# Reading a nanobody interface on a DUF4160 domain

The target is a bacterial DUF4160 domain-containing protein.

Target sequence: MPAITRFRGLNIGIYTADHRPAHVHVEGAGLLIVFYLNCWTGPVAIRESYGANSKTEKQVANFLNENLQLLCTAWENFHGDPT

Starting nanobody, numbered sequentially along the chain: EVQLLESGGGLVQAGDSLRLSCAASGRTSSIKSVGWFRQAPGKEREFVAAISWSGDRTYYADSVKGRFTISRDNAKNTVYLQMNSLKPEDTAIYYCAAASASYNYDTGYIPINIYWGQGTQVTVSS

A model of the two together, with the target as the first chain:
Amino acid sequence: MPAITRFRGLNIGIYTADHRPAHVHVEGAGLLIVFYLNCWTGPVAIRESYGANSKTEKQVANFLNENLQLLCTAWENFHGDPT
Amino acid sequence: EVQLLESGGGLVQAGDSLRLSCAASGRTSSIKSVGWFRQAPGKEREFVAAISWSGDRTYYADSVKGRFTISRDNAKNTVYLQMNSLKPEDTAIYYCAAASASYNYDTGYIPINIYWGQGTQVTVSS
Repeated sequence: MPAITRFRGLNIGIYTADHRPAHVHVEGAGLLIVFYLNCWTGPVAIRESYGANSKTEKQVANFLNENLQLLCTAWENFHGDPT
Repeated sequence: EVQLLESGGGLVQAGDSLRLSCAASGRTSSIKSVGWFRQAPGKEREFVAAISWSGDRTYYADSVKGRFTISRDNAKNTVYLQMNSLKPEDTAIYYCAAASASYNYDTGYIPINIYWGQGTQVTVSS
């Protein structure tokens, strides 16, 4: 199984100024999608979406759900309790 | 870039213990969390356990609580999964994965990257 380090050239990240509930910002290729992570069980949910079609939104959501606990733990490292 | 190498898998009997290792190399200073996932044939990959890179926060799937322990060796950039009281249902390929983030003071945006190992087979016979 190949290593997956990024999704389709998009950045998935957090801002230092973000506050709970835990969320990630997916940016690039003319799009911006903000997902609530809904730690620790998910599923992720769209907060905002610009420039992305529904197929892309679903593909990104699936990728985030597959990595949910890692993302939640990473968010907690910067911001504390993700809920 | 982070590379992960799992080891410690094998064939054991129900009730036995096994310890998996996940050795991290490359830009390990950027790692923020490490987790173990597993995938049995014909099933979706599922979360097993995660640890913050500081080592002070751990999380477990309900199916492994009380039996598995995730831990970290700060000196070796290695994360362990101690698996006790193994059951046939624990049979799977076990993957470690890491979330890394580049520390950046001036943009306020912190990209998160996920790196996966190639997996190690654990087989528990009844």

Every structure and every binding result described here was computed by a model; none was measured at the bench.

## CDR1 and CDR3 near the L70 helix

The first step is G35A, in CDR1. On the matter of G35A, predicted binding is essentially unaffected. G35 only grazes the target's helix residue L70, while A35 rests against it. One extra methyl is probably too little nonpolar surface to matter. The parent keeps G35.

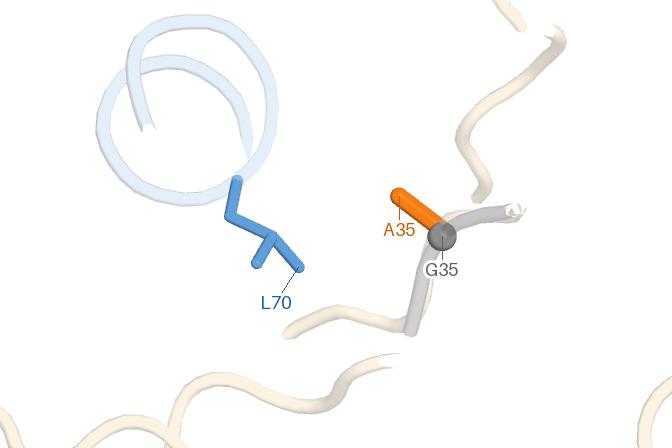
Close-up of G35A, with the old side chain in gray, the new one in orange and the target's L70 in blue. The close-ups each come from a single predicted structure, whose polar contacts are dashed; the description keeps to bonds found in a majority of the models.

The next step combines S33F and V34Y in CDR1 with Y109T in CDR3. With these three swaps, the binder is predicted to hold the target far less firmly. In the parent, S33's side chain hydrogen-bonds to the backbone of L70 and sits against T73, and V34 lightly meets L70. Y109 lies over N11, G13, Y15 and E27 and hydrogen-bonds to the backbones of G13 and H25. The model finds no placement it trusts for the variant, so its new contacts can't be read. Threonine lacks tyrosine's ring, which may contribute, but the three swaps can't be separated. The parent stands.

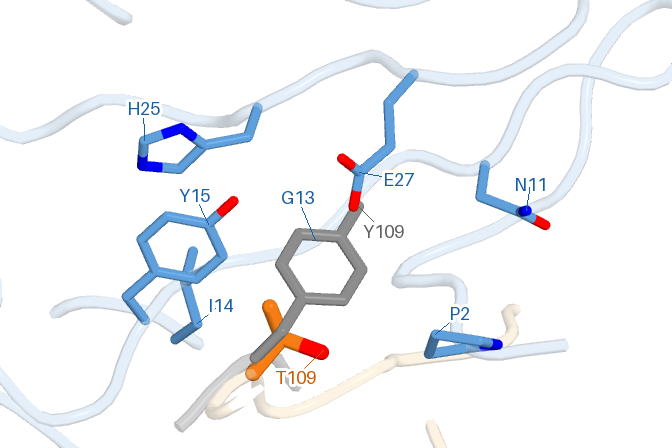
Close-up of Y109T with target residues P2, N11, G13, I14, Y15, H25 and E27.

A97M changes a small residue at the start of CDR3. Benchmarked against the parent, the A97M variant is predicted to rank lower for binding. A97 has only a glancing contact with L70, and M97 has similarly slight ones with N67 and L70. These contacts don't explain the drop. A97 stays.

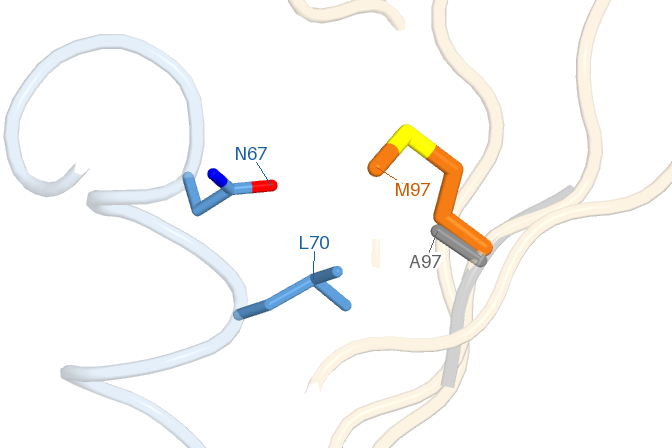
Close-up of A97M with target residues N67 and L70.

Now S33A in CDR1 joins I110V and N113Y in CDR3. On the matter of this trio, predicted binding suffers badly. S33 brings the hydrogen bond to L70's backbone. I110 pairs backbone to backbone with I14 and lies against I14, T16 and F78, while N113 lightly meets T5 and R6. Again the variant has no trustworthy pose. Alanine can't replace serine's side-chain hydrogen bond, a plausible part of the loss, though the trio hides each swap's share. The parent is unchanged.

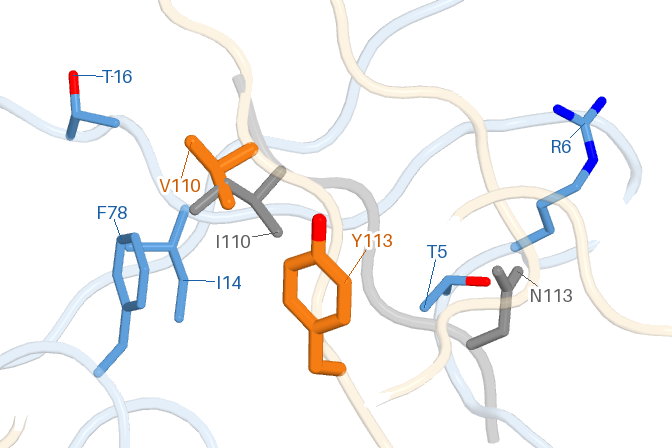
Close-up of I110V and N113Y with target residues T5, R6, I14, T16 and F78.

## CDR2 at the E76 helix, and the CDR3 edge

S54R is a single swap in CDR2. With S54R, the binder is predicted to hold the target more firmly. S54 has no lasting contact with the target. R54's side chain hydrogen-bonds to the backbone of E76 and lies along E76 and N77. A positive side chain probably suits the neighborhood of the acidic E76. Nearby, S33's hydrogen bond moves from L70's backbone to T73. R54 is carried forward in the new parent.

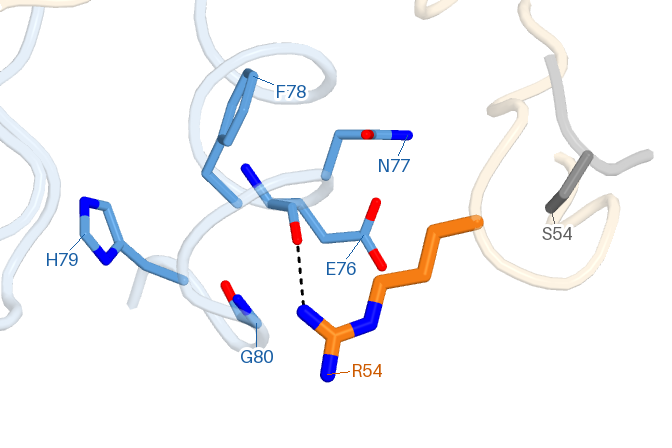
Close-up of S54R, the old binder laid onto the new pose, with target residues E76, N77, F78, H79 and G80.

The following step pairs G35F in CDR1 with N113S and I114F in CDR3. Benchmarked against the parent, this variant is predicted to rank far lower for binding. G35 brushes L70, N113 brushes T5 and R6, and I114 nestles against N67 and L70. The model can't settle the variant's pose. The two phenylalanines may be too bulky here, but no single swap can be blamed. All three are dropped.

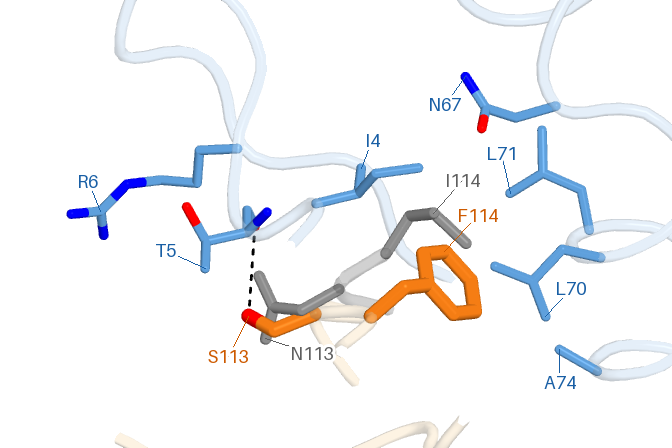
Close-up of I114F and N113S with target residues I4, T5, R6, N67, L70, L71 and A74.

I110V is now tried alone. On the matter of I110V, predicted binding suffers. V110 keeps the backbone pairing with I14 and its contacts with I14 and F78, but loses T16. Valine is smaller than isoleucine, so the likely cost is some nonpolar contact. I110 remains in the parent.

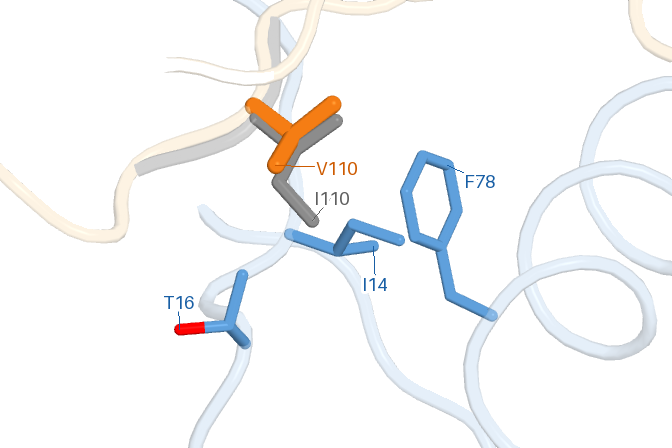
Close-up of I110V with target residues I14, T16 and F78.

## All three loops across helix and strands

S33D in CDR1 comes with P111R and I114V in CDR3. With this set, the binder is predicted to hold the target about as firmly as before. D33 hydrogen-bonds to T73, N77 and the backbone of A74. R111 hydrogen-bonds to N11, where P111 only skims I12 and G13, but it also sits near the target's R6. V114 gains backbone pairing with T5 and loses L70. Elsewhere, K32 gives up N77 and F78, and R54 its hydrogen bond to E76's backbone. The new polar contacts are probably offset by these losses and by like charges at R6. None of the three is kept.

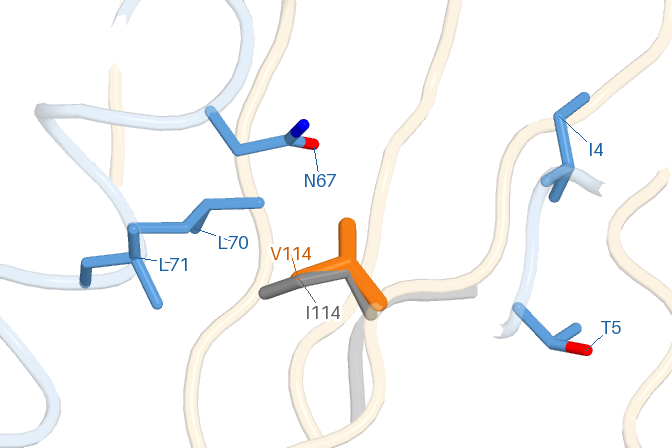
Close-up of I114V with target residues I4, T5, N67, L70 and L71.

Next come S33Q in CDR1, R54A in CDR2 and Y103T in CDR3. Benchmarked against the parent, this variant is predicted to rank far lower for binding. Q33 retains the hydrogen bond to T73 and adds contact with L70 and T73. A54, however, loses everything R54 has at E76 and N77, and T103 loses Y103's contact with T16. Removing the positive charge beside E76 is a likely contributor, though not an isolated one. The parent keeps S33, R54 and Y103.

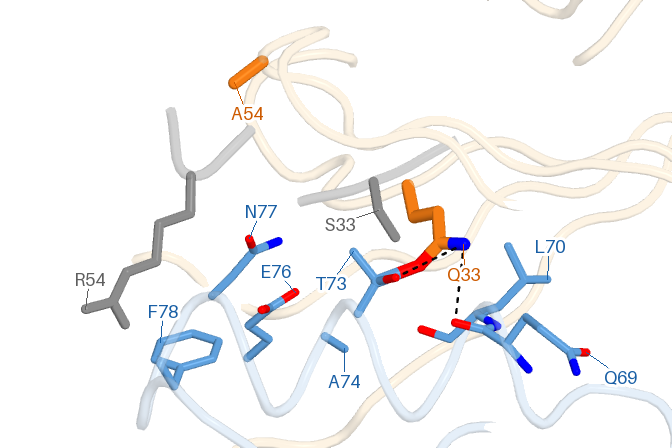
Close-up of S33Q and R54A with target residues Q69, L70, T73, A74, E76, N77 and F78.

K32G in CDR1, W53F in CDR2 and I110V in CDR3 form the next step. On the matter of this combination, predicted binding suffers badly. K32 makes a backbone hydrogen bond to N77 and rests on N77 and F78; G32 has no lasting contact. W53 and F53 both just meet N77. V110 keeps its backbone pairing with I14 but retains side-chain contact only with F78. I110V alone costs less, so the partners probably add to the loss. The parent is unchanged.

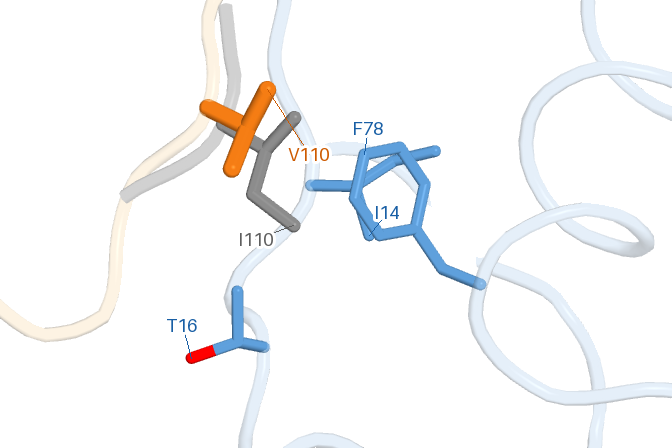
Close-up of I110V with target residues I14, T16 and F78.

S52V in CDR2 is then combined with A101L and I110V in CDR3. With these swaps, the binder is predicted to hold the target more firmly. S52 hydrogen-bonds to E76, whereas V52 sits against T73 and N77. L101 meets F78, as A101 does, and V110 again loses T16. R54 now makes a backbone hydrogen bond to N77 and a side-chain one to F78's backbone. Since I110V alone is unfavorable, the added nonpolar surface of V52, L101 or both probably outweighs its cost. All three enter the parent.

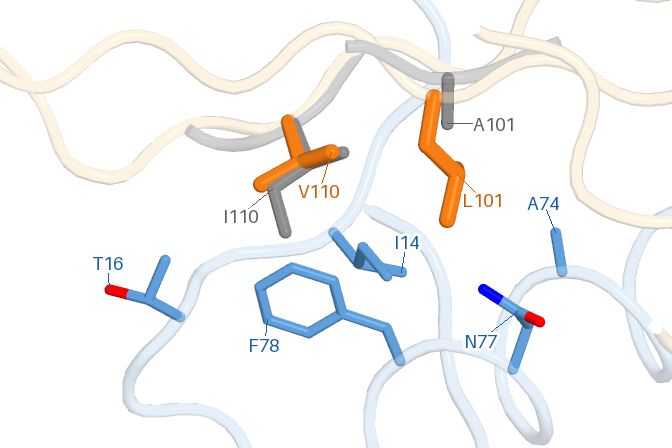
Close-up of I110V and A101L with target residues I14, T16, A74, N77 and F78.

## A99 and S33 beside the helices

A99V enlarges a small CDR3 residue. Benchmarked against the parent, the A99V variant is predicted to rank about equally for binding. A99 skims L70 and A74; V99 presses against both. R45 gains a hydrogen bond to N67, but I114 loses contact with L71. The extra nonpolar contact may simply be offset by that loss. A99 stays.

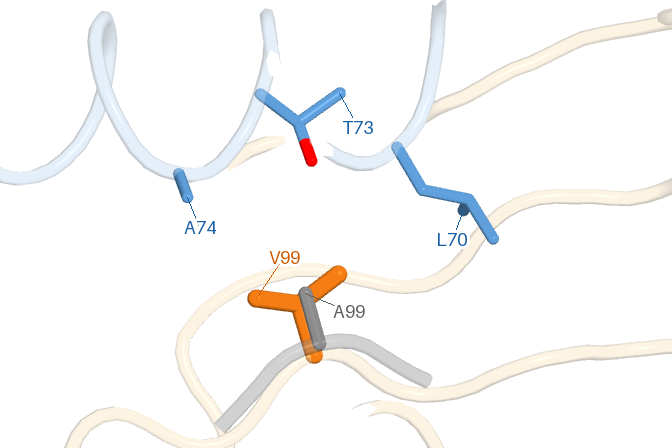
Close-up of A99V with target residues L70, T73 and A74.

S33A now stands alone in CDR1. On the matter of S33A, predicted binding suffers badly. A33 touches T73 and A74 but loses S33's hydrogen bond to T73. R54 also loses its backbone hydrogen bond to N77. Alanine has no hydroxyl, which probably explains much of the drop. The parent keeps S33.

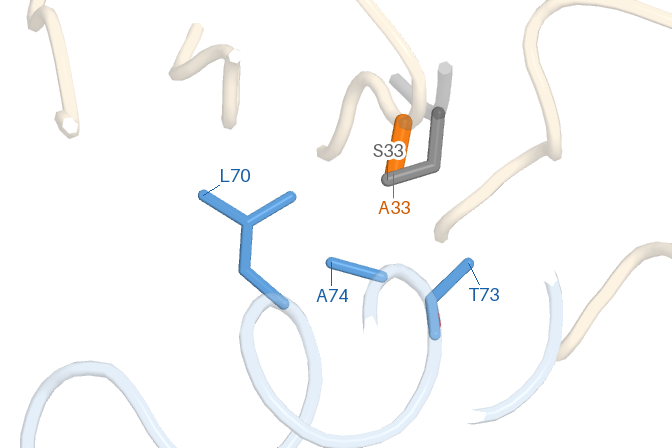
Close-up of S33A with target residues L70, T73 and A74.

## CDR2 and the CDR3 tip

This step brings G55S in CDR2 together with Y103L and P111A in CDR3. With the three swaps, the binder is predicted to hold the target more firmly. G55 has no lasting contact, whereas S55 hydrogen-bonds to E76. L103 meets T16 more lightly than Y103, and A111 skims I12 and G13 much as P111 does. V52 also reaches E76, and L101 reaches A74. The polar serine beside E76 is the likeliest source of the gain, though it isn't isolated. All three swaps are carried forward.

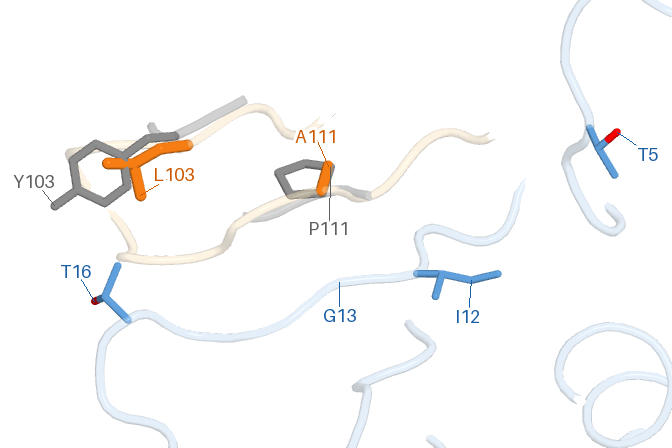
Close-up of P111A and Y103L with target residues T5, I12, G13 and T16.

Y59P in CDR2 is joined by T107L and Y109Q in CDR3. Benchmarked against the parent, this variant is predicted to rank far lower for binding. Y59 touches W40 and E76 and hydrogen-bonds to E76; P59 keeps only W40. T107's slight contact with Y15 disappears. Y109 hydrogen-bonds to the backbones of N11, G13 and H25 and covers N11, G13, Y15 and E27, but Q109 touches only Y15. Losing two aromatic, hydrogen-bonding side chains probably hurts, in shares that can't be divided. The parent stands.

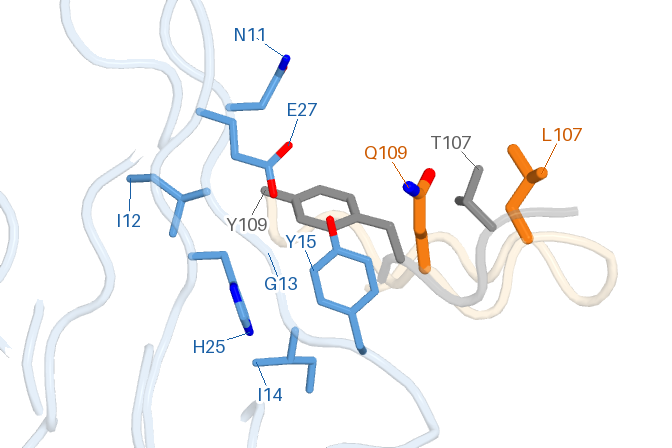
Close-up of Y109Q and T107L with target residues N11, I12, G13, I14, Y15, H25 and E27.

Y109S tests that CDR3 position by itself. On the matter of Y109S, predicted binding suffers badly. S109 touches only Y15, and all of Y109's hydrogen bonds are gone. Serine is probably too small, and without a ring, to cover the same surface. Y109 stays.

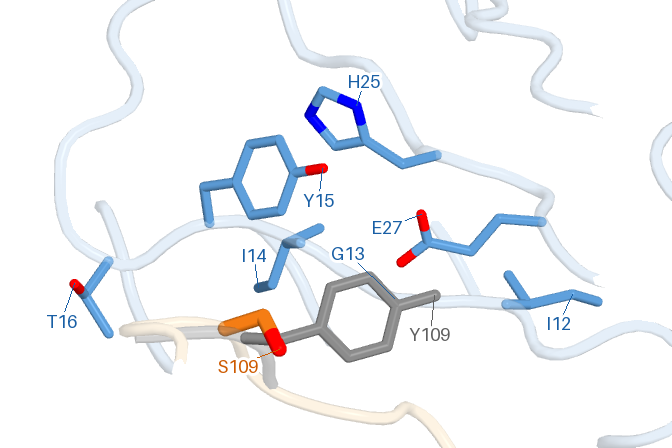
Close-up of Y109S with target residues I12, G13, I14, Y15, T16, H25 and E27.

## The complete interface

The best design is the parent carrying S52V, S54R, G55S, A101L, Y103L, I110V and P111A. It is predicted to bind far better than the starting nanobody.

Best design: EVQLLESGGGLVQAGDSLRLSCAASGRTSSIKSVGWFRQAPGKEREFVAAIVWRSDRTYYADSVKGRFTISRDNAKNTVYLQMNSLKPEDTAIYYCAAASLSLNYDTGYVAINIYWGQGTQVTVSS

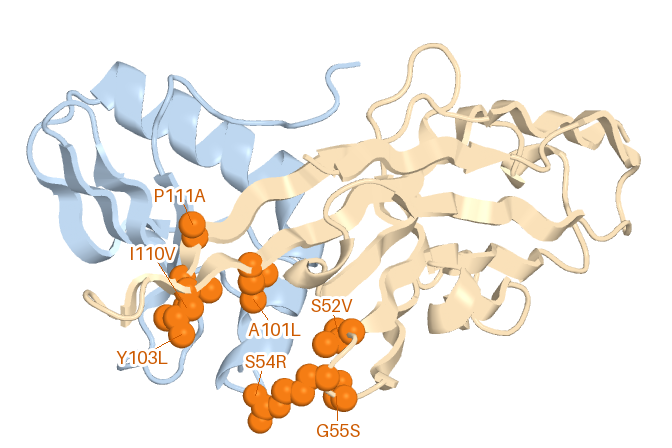
The whole final complex, with the target in pale blue, the binder in pale orange and the side chains that differ from the start as orange spheres.

## What this target wants from a binder

The predictions most clearly favor tyrosine at binder position 109, where an aromatic ring and hydrogen bonds serve the target's strands. Serine alone fails badly there, and threonine and glutamine appear only in failing combinations. Position 33 wants a small side chain that can hydrogen-bond near T73. Alanine alone is heavily penalized, while aspartate is tolerated in one combination.

Around E76, the predictions favor positive or hydrogen-bonding side chains: R54, supported by a single swap, along with R57, Y59 and S55. V52 and L101 suggest that nonpolar surface helps beside the helix, though both arrive in combination. At position 110, isoleucine beats valine when tested alone, yet valine works alongside V52 and L101. Its backbone pairing with I14 persists in every variant with a readable pose.

Position 97 is best left small, and enlarging 35 or 99 slightly brings no clear gain. The predictions advise caution with phenylalanine at 35 or 114 and with positive charge near the target's R6, although neither warning is isolated to one swap.